# Mutating a nanobody against ribosome maturation factor RimM

The target is ribosome maturation factor RimM from a Clostridiales bacterium.

Target sequence: MSEAQIEVGKYVNTFGIKGEIKIFPYVEYFEDLKQFTIRGKEYKISKMRRNKNVYIVKLKEIDDINDIENLKGSMITINESDKPEPPEGEYYKEDLIGFDVITDEGKNLGQLDDIFNTGANDIYQVGKILLPGIEEVIKEINPKKRQIIVHIIKGLI

Starting nanobody, numbered sequentially rather than by an antibody scheme: QVQLVESGGGLVQAGDSLTLSCAASGRTSGILAMGWFRQHPGKEREFVASIFWRNGKTYYADSVKGRFTISRDDVKNMVYLQMNSLKPEDTAVYYCAAYAGLVVPDSTEFPDYWGQGTQVTVSS

A model of the two together, with the target as the first chain:
Amino acid sequence: MSEAQIEVGKYVNTFGIKGEIKIFPYVEYFEDLKQFTIRGKEYKISKMRRNKNVYIVKLKEIDDINDIENLKGSMITINESDKPEPPEGEYYKEDLIGFDVITDEGKNLGQLDDIFNTGANDIYQVGKILLPGIEEVIKEINPKKRQIIVHIIKGLI
Amino acid sequence: QVQLVESGGGLVQAGDSLTLSCAASGRTSGILAMGWFRQHPGKEREFVASIFWRNGKTYYADSVKGRFTISRDDVKNMVYLQMNSLKPEDTAVYYCAAYAGLVVPDSTEFPDYWGQGTQVTVSS
């Protein structure tokens, strides 16, 4: 039976006639992938390169646009077990969604809903609260407890 | 600096509707959220409504939910408060607020900018 799947990108267009495809990535670690699944079939990556906001990907044994064009628009997934590990002491931001956000005084603000970037900082959204992703505010990320410890002070930013 | 200017306040009768406007000017590119607070005579300012600038998601105090609607025009840097079914208890000075950092709507400590306020008086 198939393993749980993680959505990692979308096949948005073909590139050229030799079977390369453009993929819009959903995850920070897309570049580190060795293989992925489209519509239940696994494909191995022979090479890829970044082009602006997409990756141009060559798949092993796919050498003609006609072999892959019909999958355009499909979701790109991986098995959960194939997810790359982050560097030591680092975290993929998408993995933090759903963590409890707790102040350093013990108040639970709720679960992390989203992280987005405004150009200056990442912003952590917890319900109606927005927290800048800076050292003065984000004090600890604890994956074992699935918790983010934050410090809220007036005028910090 | 960001400057906030409220308008649209006035005297109305119970059951009437009124729309407040707030114009934001200056260095507005860093604003993450805007909102409305109100201050009853002799009381502290209290939260009324807020709106996230990125996605338009709104939040309301329980006392106004269902009667008040916050909205925005992000091209004009305007935020509006549509107040329906007004009650004498809604009589207050209404303040526009903007957040450029931490957004904690239930507290007066976190807005980075405040307007001067506009009076709303609801008579019986």
């Amino acid at each position: 039976m198939s393993e749980a799947q993680i959505e990692v990108g979308k096949y948005v267009n073909t590139f050229g006639i030799k079977g390369e495809i453009k993929i819009f990535p959903y995850v920070e670690y897309f570049e580190d992938l060795k293989q992925f699944t489209i519509r239940g079939k696994e494909y191995k990556i022979s090479k890829m390169r970044r082009n602006k906001n997409v990756y141009i990907v060559k798949l092993k044994e796919i050498d003609d646009i006609n072999d892959i064009e019909n999958l355009k628009g499909s979701m790109i997934t991986i098995n959960e077990s194939d997810k790359p590990e982050p560097p030591e002491g680092e975290y993929y931001k998408e993995d933090l969604i759903g963590f409890d956000v707790i102040t350093d005084e013990g108040k639970n603000l709720g679960q992390l809903d989203d992280i987005f970037n405004t150009g200056a900082n990442d912003i952590y959204q917890v319900g109606k609260i927005l927290l800048p992703g800076i050292e003065e505010v984000i004090k600890e990320i604890n994956p074992k407890k699935r918790q983010i410890i934050v410090h809220i002070i007036k005028g910090l930013i | 600096q960001v400057q906030l200017v409220e308008s649209g306040g006035g005297l109305v009768q119970a059951g009437d509707s009124l729309t407040l406007s707030c114009a934001a000017s200056g260095r507005t590119s860093g604003i993450l959220a805007m909102g409305w607070f109100r201050q009853h005579p002799g009381k502290e300012r209290e939260f009324v409504a807020s709106i996230f600038w990125r996605n338009g998601k709104t939040y309301y105090a329980d006392s106004v939910k269902g009667r008040f609607t916050i909205s925005r025009d992000d091209v004009k840097n305007m935020v509006y408060l549509q107040m329906n079914s007004l009650k004498p208890e809604d009589t207050a000075v209404y303040y526009c607020a903007a957040y450029a950092g931490l957004v904690v709507p239930d507290s007066t400590e976190f807005p980075d900018y405040w307007g001067q306020g506009t009076q709303v008086t609801v008579s019986s």

All structures here are computed rather than measured, as is every verdict on whether a mutation strengthens, weakens or maintains binding.

## L32Y and L102Y

Placing tyrosines in CDR1 (L32Y) and CDR3 (L102Y) is disfavored by the calculation. Neither the starting nanobody nor this variant can be placed reliably on RimM, so there are no contacts to explain the result. The starting sequence remains the template, the best design so far on which each variant is built.

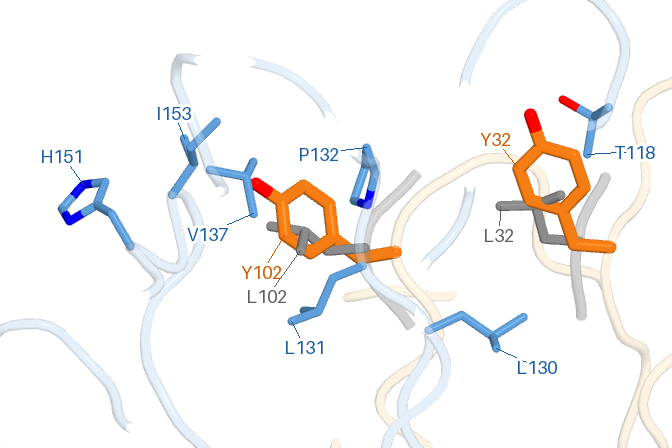
L102Y and L32Y near target T118, L130, P132 and V137, with old side chains gray, new ones orange and target residues blue. In every panel, a dashed line is a polar contact in that particular model; only those that persist from model to model count as bonds in the text.

## R54H and D112N

The calculation favors R54H in CDR2 together with D112N in CDR3, and this variant becomes the template. A credible binding mode now appears, with H54 resting against target F116 and N112 grazing target I157. Histidine's ring is a plausible partner for phenylalanine, but this pair alone cannot show which mutation helps.

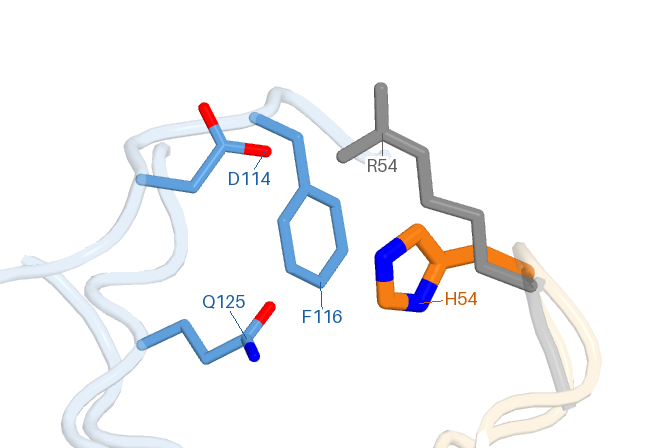
R54H beside target D114, F116 and Q125.

## G101V

G101V in CDR3 comes out essentially neutral and is not kept. Glycine only brushes target L130, P132 and I157, whereas valine packs against target L156 and I157. The neighboring binder residue L102 loses its contact with target V137, so the gain and loss may cancel.

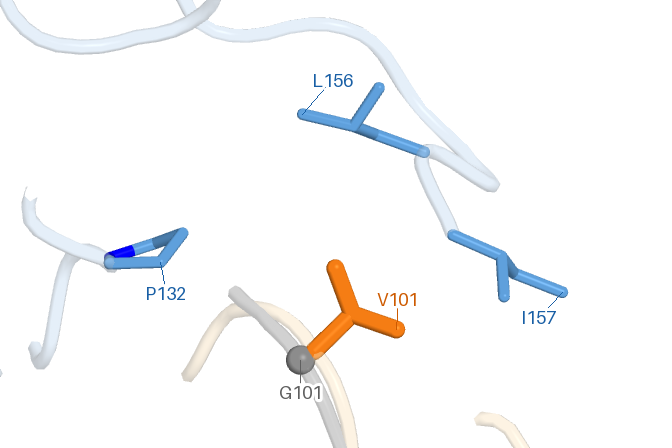
G101V with target P132, L156 and I157.

## F52R, H54R and K57R

Three arginines in CDR2, F52R, H54R and K57R, are strongly disfavored. In the template, F52 lies against target Q125, K128 and L130, H54 meets target F116, and K57 just reaches target Q125. The variant has no dependable placement. Losing ring packing while adding positive charge near target K128 is a likely cause.

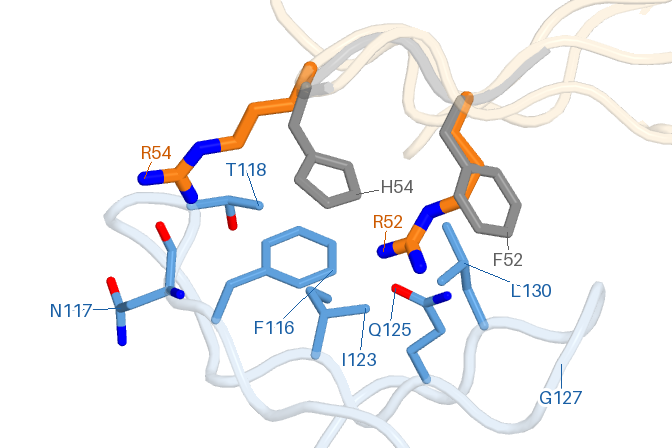
F52R and H54R laid onto the template's pose, near target F116, I123, Q125 and L130.

## W53S

W53S in CDR2 is favored by the calculation and joins the template. Neither tryptophan nor serine touches the target consistently, so the contacts do not explain the gain. A small polar residue may simply suit the loop between binder F52 and H54 better.

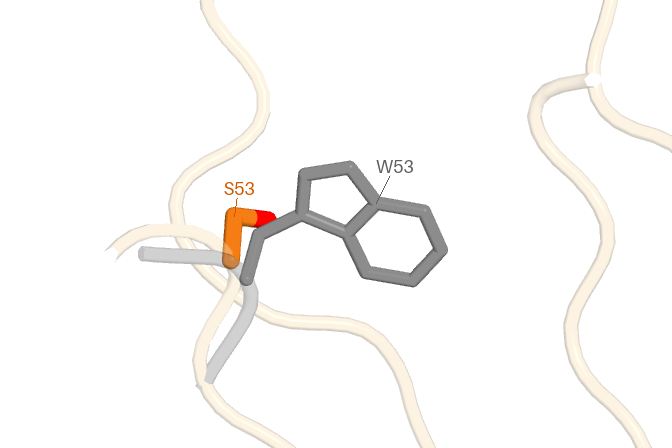
W53S, with no target residue close enough to be drawn.

## F52E, Y59S and V103E

The calculation strongly disfavors F52E and Y59S in CDR2 combined with V103E in CDR3, and no longer finds a clear binding mode. In the template, Y59 packs against target G127 and K128 and hydrogen-bonds to the G127 backbone. Binder F52 and V103 both contact target L130, with V103 adding a backbone-to-backbone hydrogen bond. Two carboxylates around that leucine would probably be costly to bury, though the mutations are not separated here.

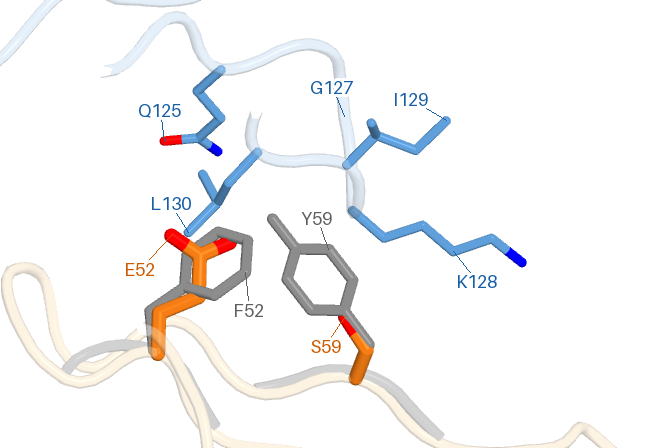
F52E and Y59S overlaid on the template's pose, with target Q125, G127, K128 and L130.

## V103W and N112E

Pairing V103W with N112E in CDR3 is also heavily disfavored, and the variant cannot be positioned with confidence. N112 has no persistent contact in this template, while V103 holds target L130 through both backbone and side chain. That makes the bulky tryptophan the likelier culprit, without clearing the glutamate.

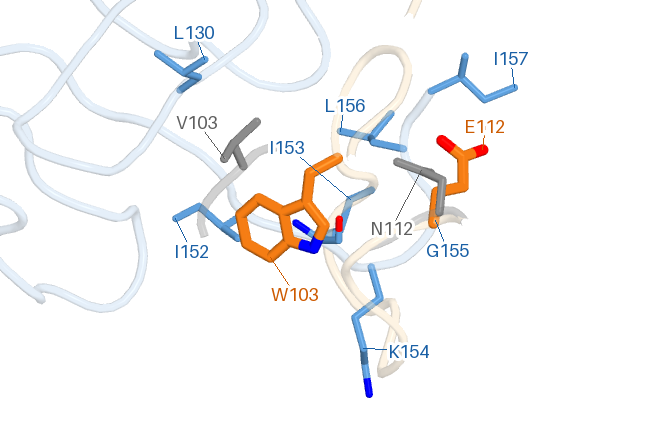
V103W and N112E laid onto the template's pose, near target L130, K154, L156 and I157.

## N55T and Y59R

This CDR2 variant, N55T with Y59R, is disfavored by a wide margin. N55 only skims target Q125, whereas Y59 engages target G127 and K128. The variant yields no trustworthy pose, so repulsion between the new arginine and the target lysine is only a guess.

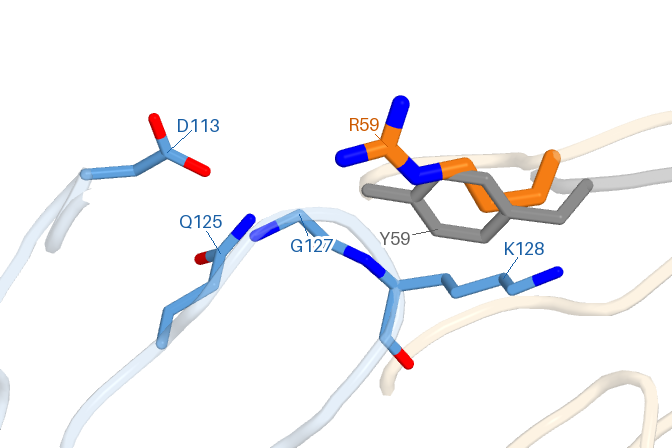
Y59R with target D113, Q125, G127 and K128.

## A100S, L102I and P105G

Changing CDR3 through A100S, L102I and P105G is strongly disfavored by the calculation. S100 loses alanine's faint contact with target I157, while I102 keeps all of leucine's hydrophobic partners. G105 trades proline's packing on target K128 for a backbone hydrogen bond to it.

The nanobody also shifts, separating binder Y59 from target G127 and binder E109 from target K154. Swapping rigid proline for flexible glycine may loosen the loop, but that mutation is not isolated.

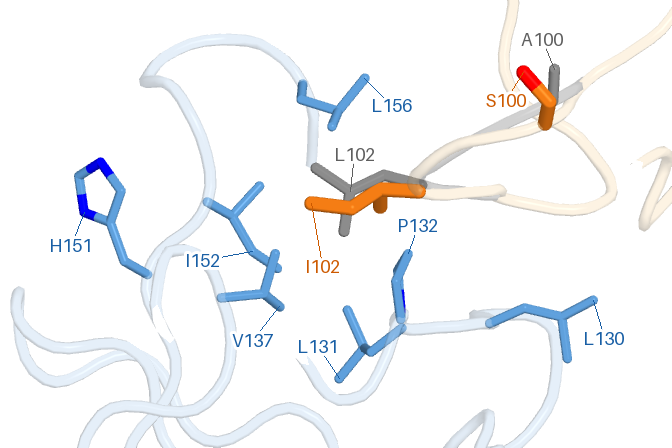
L102I and A100S among target L131, P132, V137, I152 and L156.

## F110Y

The calculation is about indifferent to F110Y in CDR3, so the template keeps phenylalanine. Both rings lie against target I152 and K154, although tyrosine drops the contact with target I153. The ring seems to do the work, with no evident benefit from the hydroxyl.

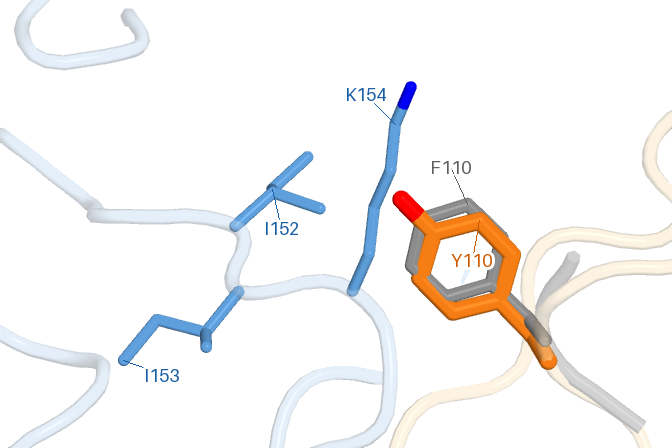
F110Y against target I152, I153 and K154.

## V103L

V103L on its own is strongly disfavored. Valine packs on target L130 and pairs with its backbone, but with leucine no reliable pose remains. Hydrophobicity alone is evidently insufficient. Target L130 lies in a strand, and a compact, beta-branched valine may both fit the space and encourage the extended backbone needed for pairing.

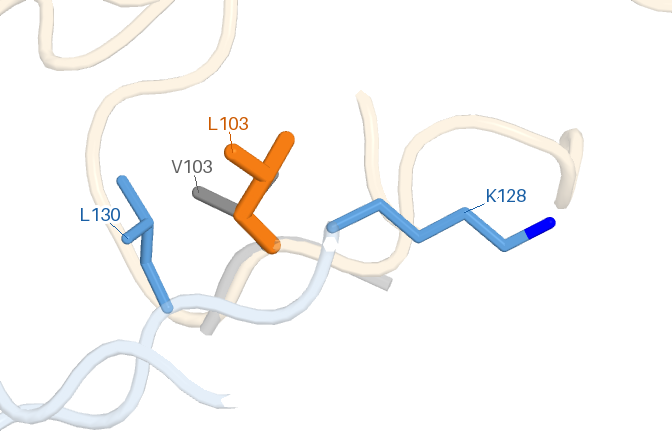
V103L beside target K128 and L130.

## H54R

Restoring the starting arginine with H54R is heavily disfavored by the calculation. Arginine still contacts target F116 and even adds a salt bridge to target D114, so the contacts give no obvious reason for the drop. An exposed salt bridge may not repay the cost of desolvating and ordering a long side chain. The result suggests that histidine contributed to the earlier gain from R54H and D112N.

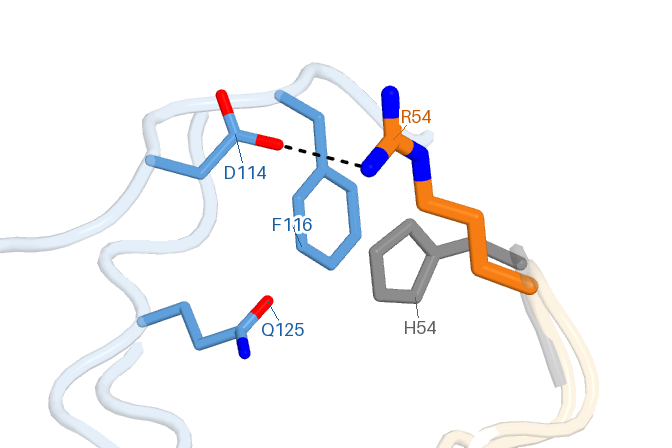
H54R with target D114, F116 and Q125.

## L102K

The calculation strongly disfavors L102K in CDR3. Leucine sits in a hydrophobic patch formed by target L131, P132, V137, I152 and L156, and the lysine variant has no convincing placement. Burying a charge among those nonpolar side chains is probably too expensive.

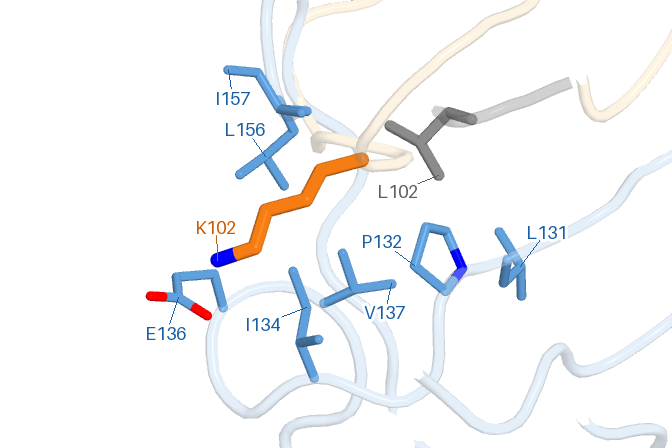
L102K overlaid on the template's pose, among target L131, P132, V137 and L156.

## Y59R

Y59R alone is disfavored by a large margin, so it does not need N55T to cause trouble. Tyrosine's contacts with target G127 and K128 give way to an uncertain pose. This fits the idea that positive charge is unwelcome beside target K128.

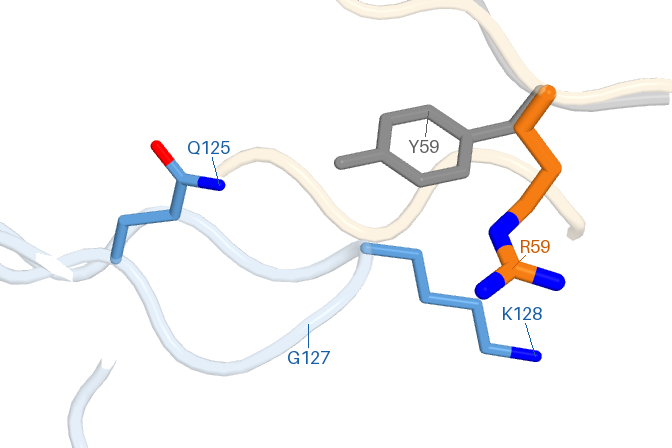
Y59R near target Q125, G127 and K128.

## L102I

By itself, L102I is favored by the calculation and is carried into the template. Isoleucine keeps target L131, P132, V137 and I152 but loses L156. Binder F52 also lets go of target Q125, and binder Y59 loses its packing and hydrogen bond with target G127.

These losses do not account for an improvement, though beta branching might suit the patch or the loop's shape. The earlier triple variant's drop now points to A100S, P105G or the combination.

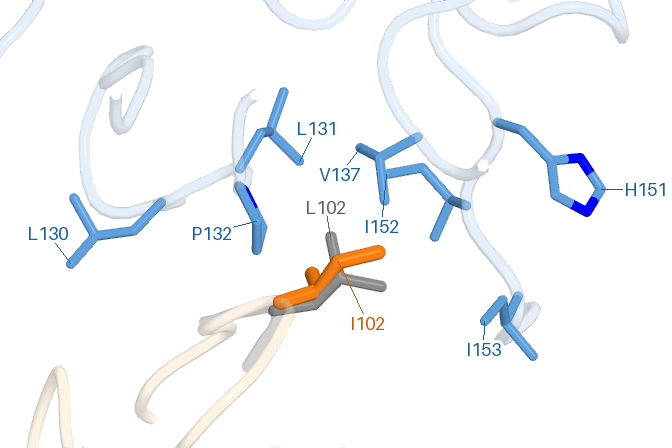
L102I among target L131, P132, V137 and I152.

## H54R on the I102 template

On the updated template, H54R is again disfavored, though less severely. As before, arginine retains histidine's contact with target F116 and forms a salt bridge with target D114. Elsewhere, binder I102 gains target I153, and binder N112 hydrogen-bonds to the backbone of target G155 and packs on target I157. Extra contacts need not mean stronger predicted binding, and H54 stays.

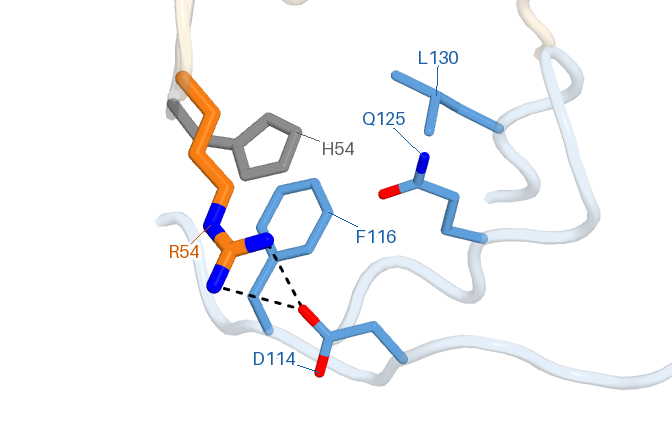
H54R near target D114, F116, Q125 and L130.

## V103M and F110D

Together, V103M and F110D in CDR3 are strongly disfavored, leaving no well-defined complex. Methionine replaces the compact valine on target L130, and aspartate removes the ring lying against target I152 and K154. Either could be responsible, and any attraction between aspartate and that lysine is apparently too little to compensate.

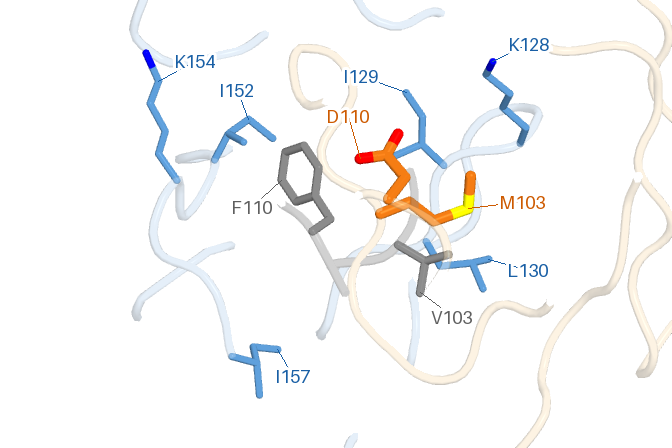
V103M and F110D with target L130, I152 and K154.

## M34T, Y59Q and V104I

The calculation favors M34T, Y59Q and V104I, one mutation in each CDR, and all three are kept. Position 34 has no lasting target contact before or after. Q59 packs on target K128 as tyrosine did, while I104 keeps valine's contact with target I129 but loses I157.

Elsewhere, binder F52 regains target Q125, I102 picks up target I153, and N112 hydrogen-bonds to the backbone of target L156. The loops may settle better as a whole, but no single mutation can take the credit.

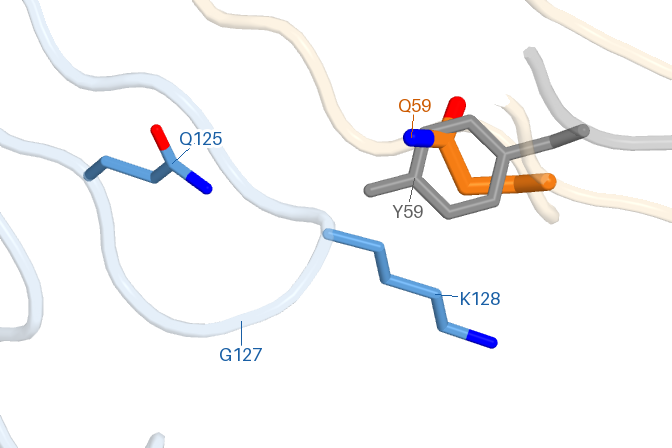
Y59Q beside target Q125, G127 and K128.

## The resulting design

The best design overall carries M34T, W53S, R54H, Y59Q, L102I, V104I and D112N. The calculation strongly favors it over the start and predicts its interface with confidence.

Final sequence: QVQLVESGGGLVQAGDSLTLSCAASGRTSGILATGWFRQHPGKEREFVASIFSHNGKTQYADSVKGRFTISRDDVKNMVYLQMNSLKPEDTAVYYCAAYAGIVIPDSTEFPNYWGQGTQVTVSS

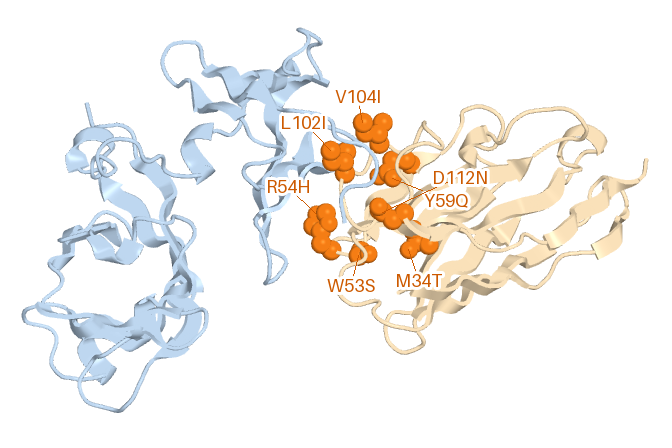
The final complex, with the target pale blue, the binder pale orange and side chains that differ from the start as orange spheres.

## What RimM wants from a binder

The predictions favor a hydrophobic CDR3 laid along the target strand from I129 to P132. Binder position 102 wants an aliphatic side chain, preferably isoleucine, against target L131, V137, I152, I153 and L156. Position 103 does best as valine, pairing with the backbone of target L130, while I104 covers target I129. Farther along, an aromatic ring at 110 meets target I152 and K154, E109 also leans on that lysine, and N112 reaches target L156 and I157.

Around target K128, the favored design uses neutral or acidic residues: F52, Q59 and P105 pack against it, and D106 forms a salt bridge. Histidine is preferred to arginine at 54, beside target F116, and serine to tryptophan at 53. In CDR1, L32 rests on target I123.

The predictions argue most directly against lysine at 102, leucine at 103 and arginine at 54 or 59. Other large residues at 103, charges at 52 or 110 and glycine at 105 also look risky, although that evidence comes only from combined mutations.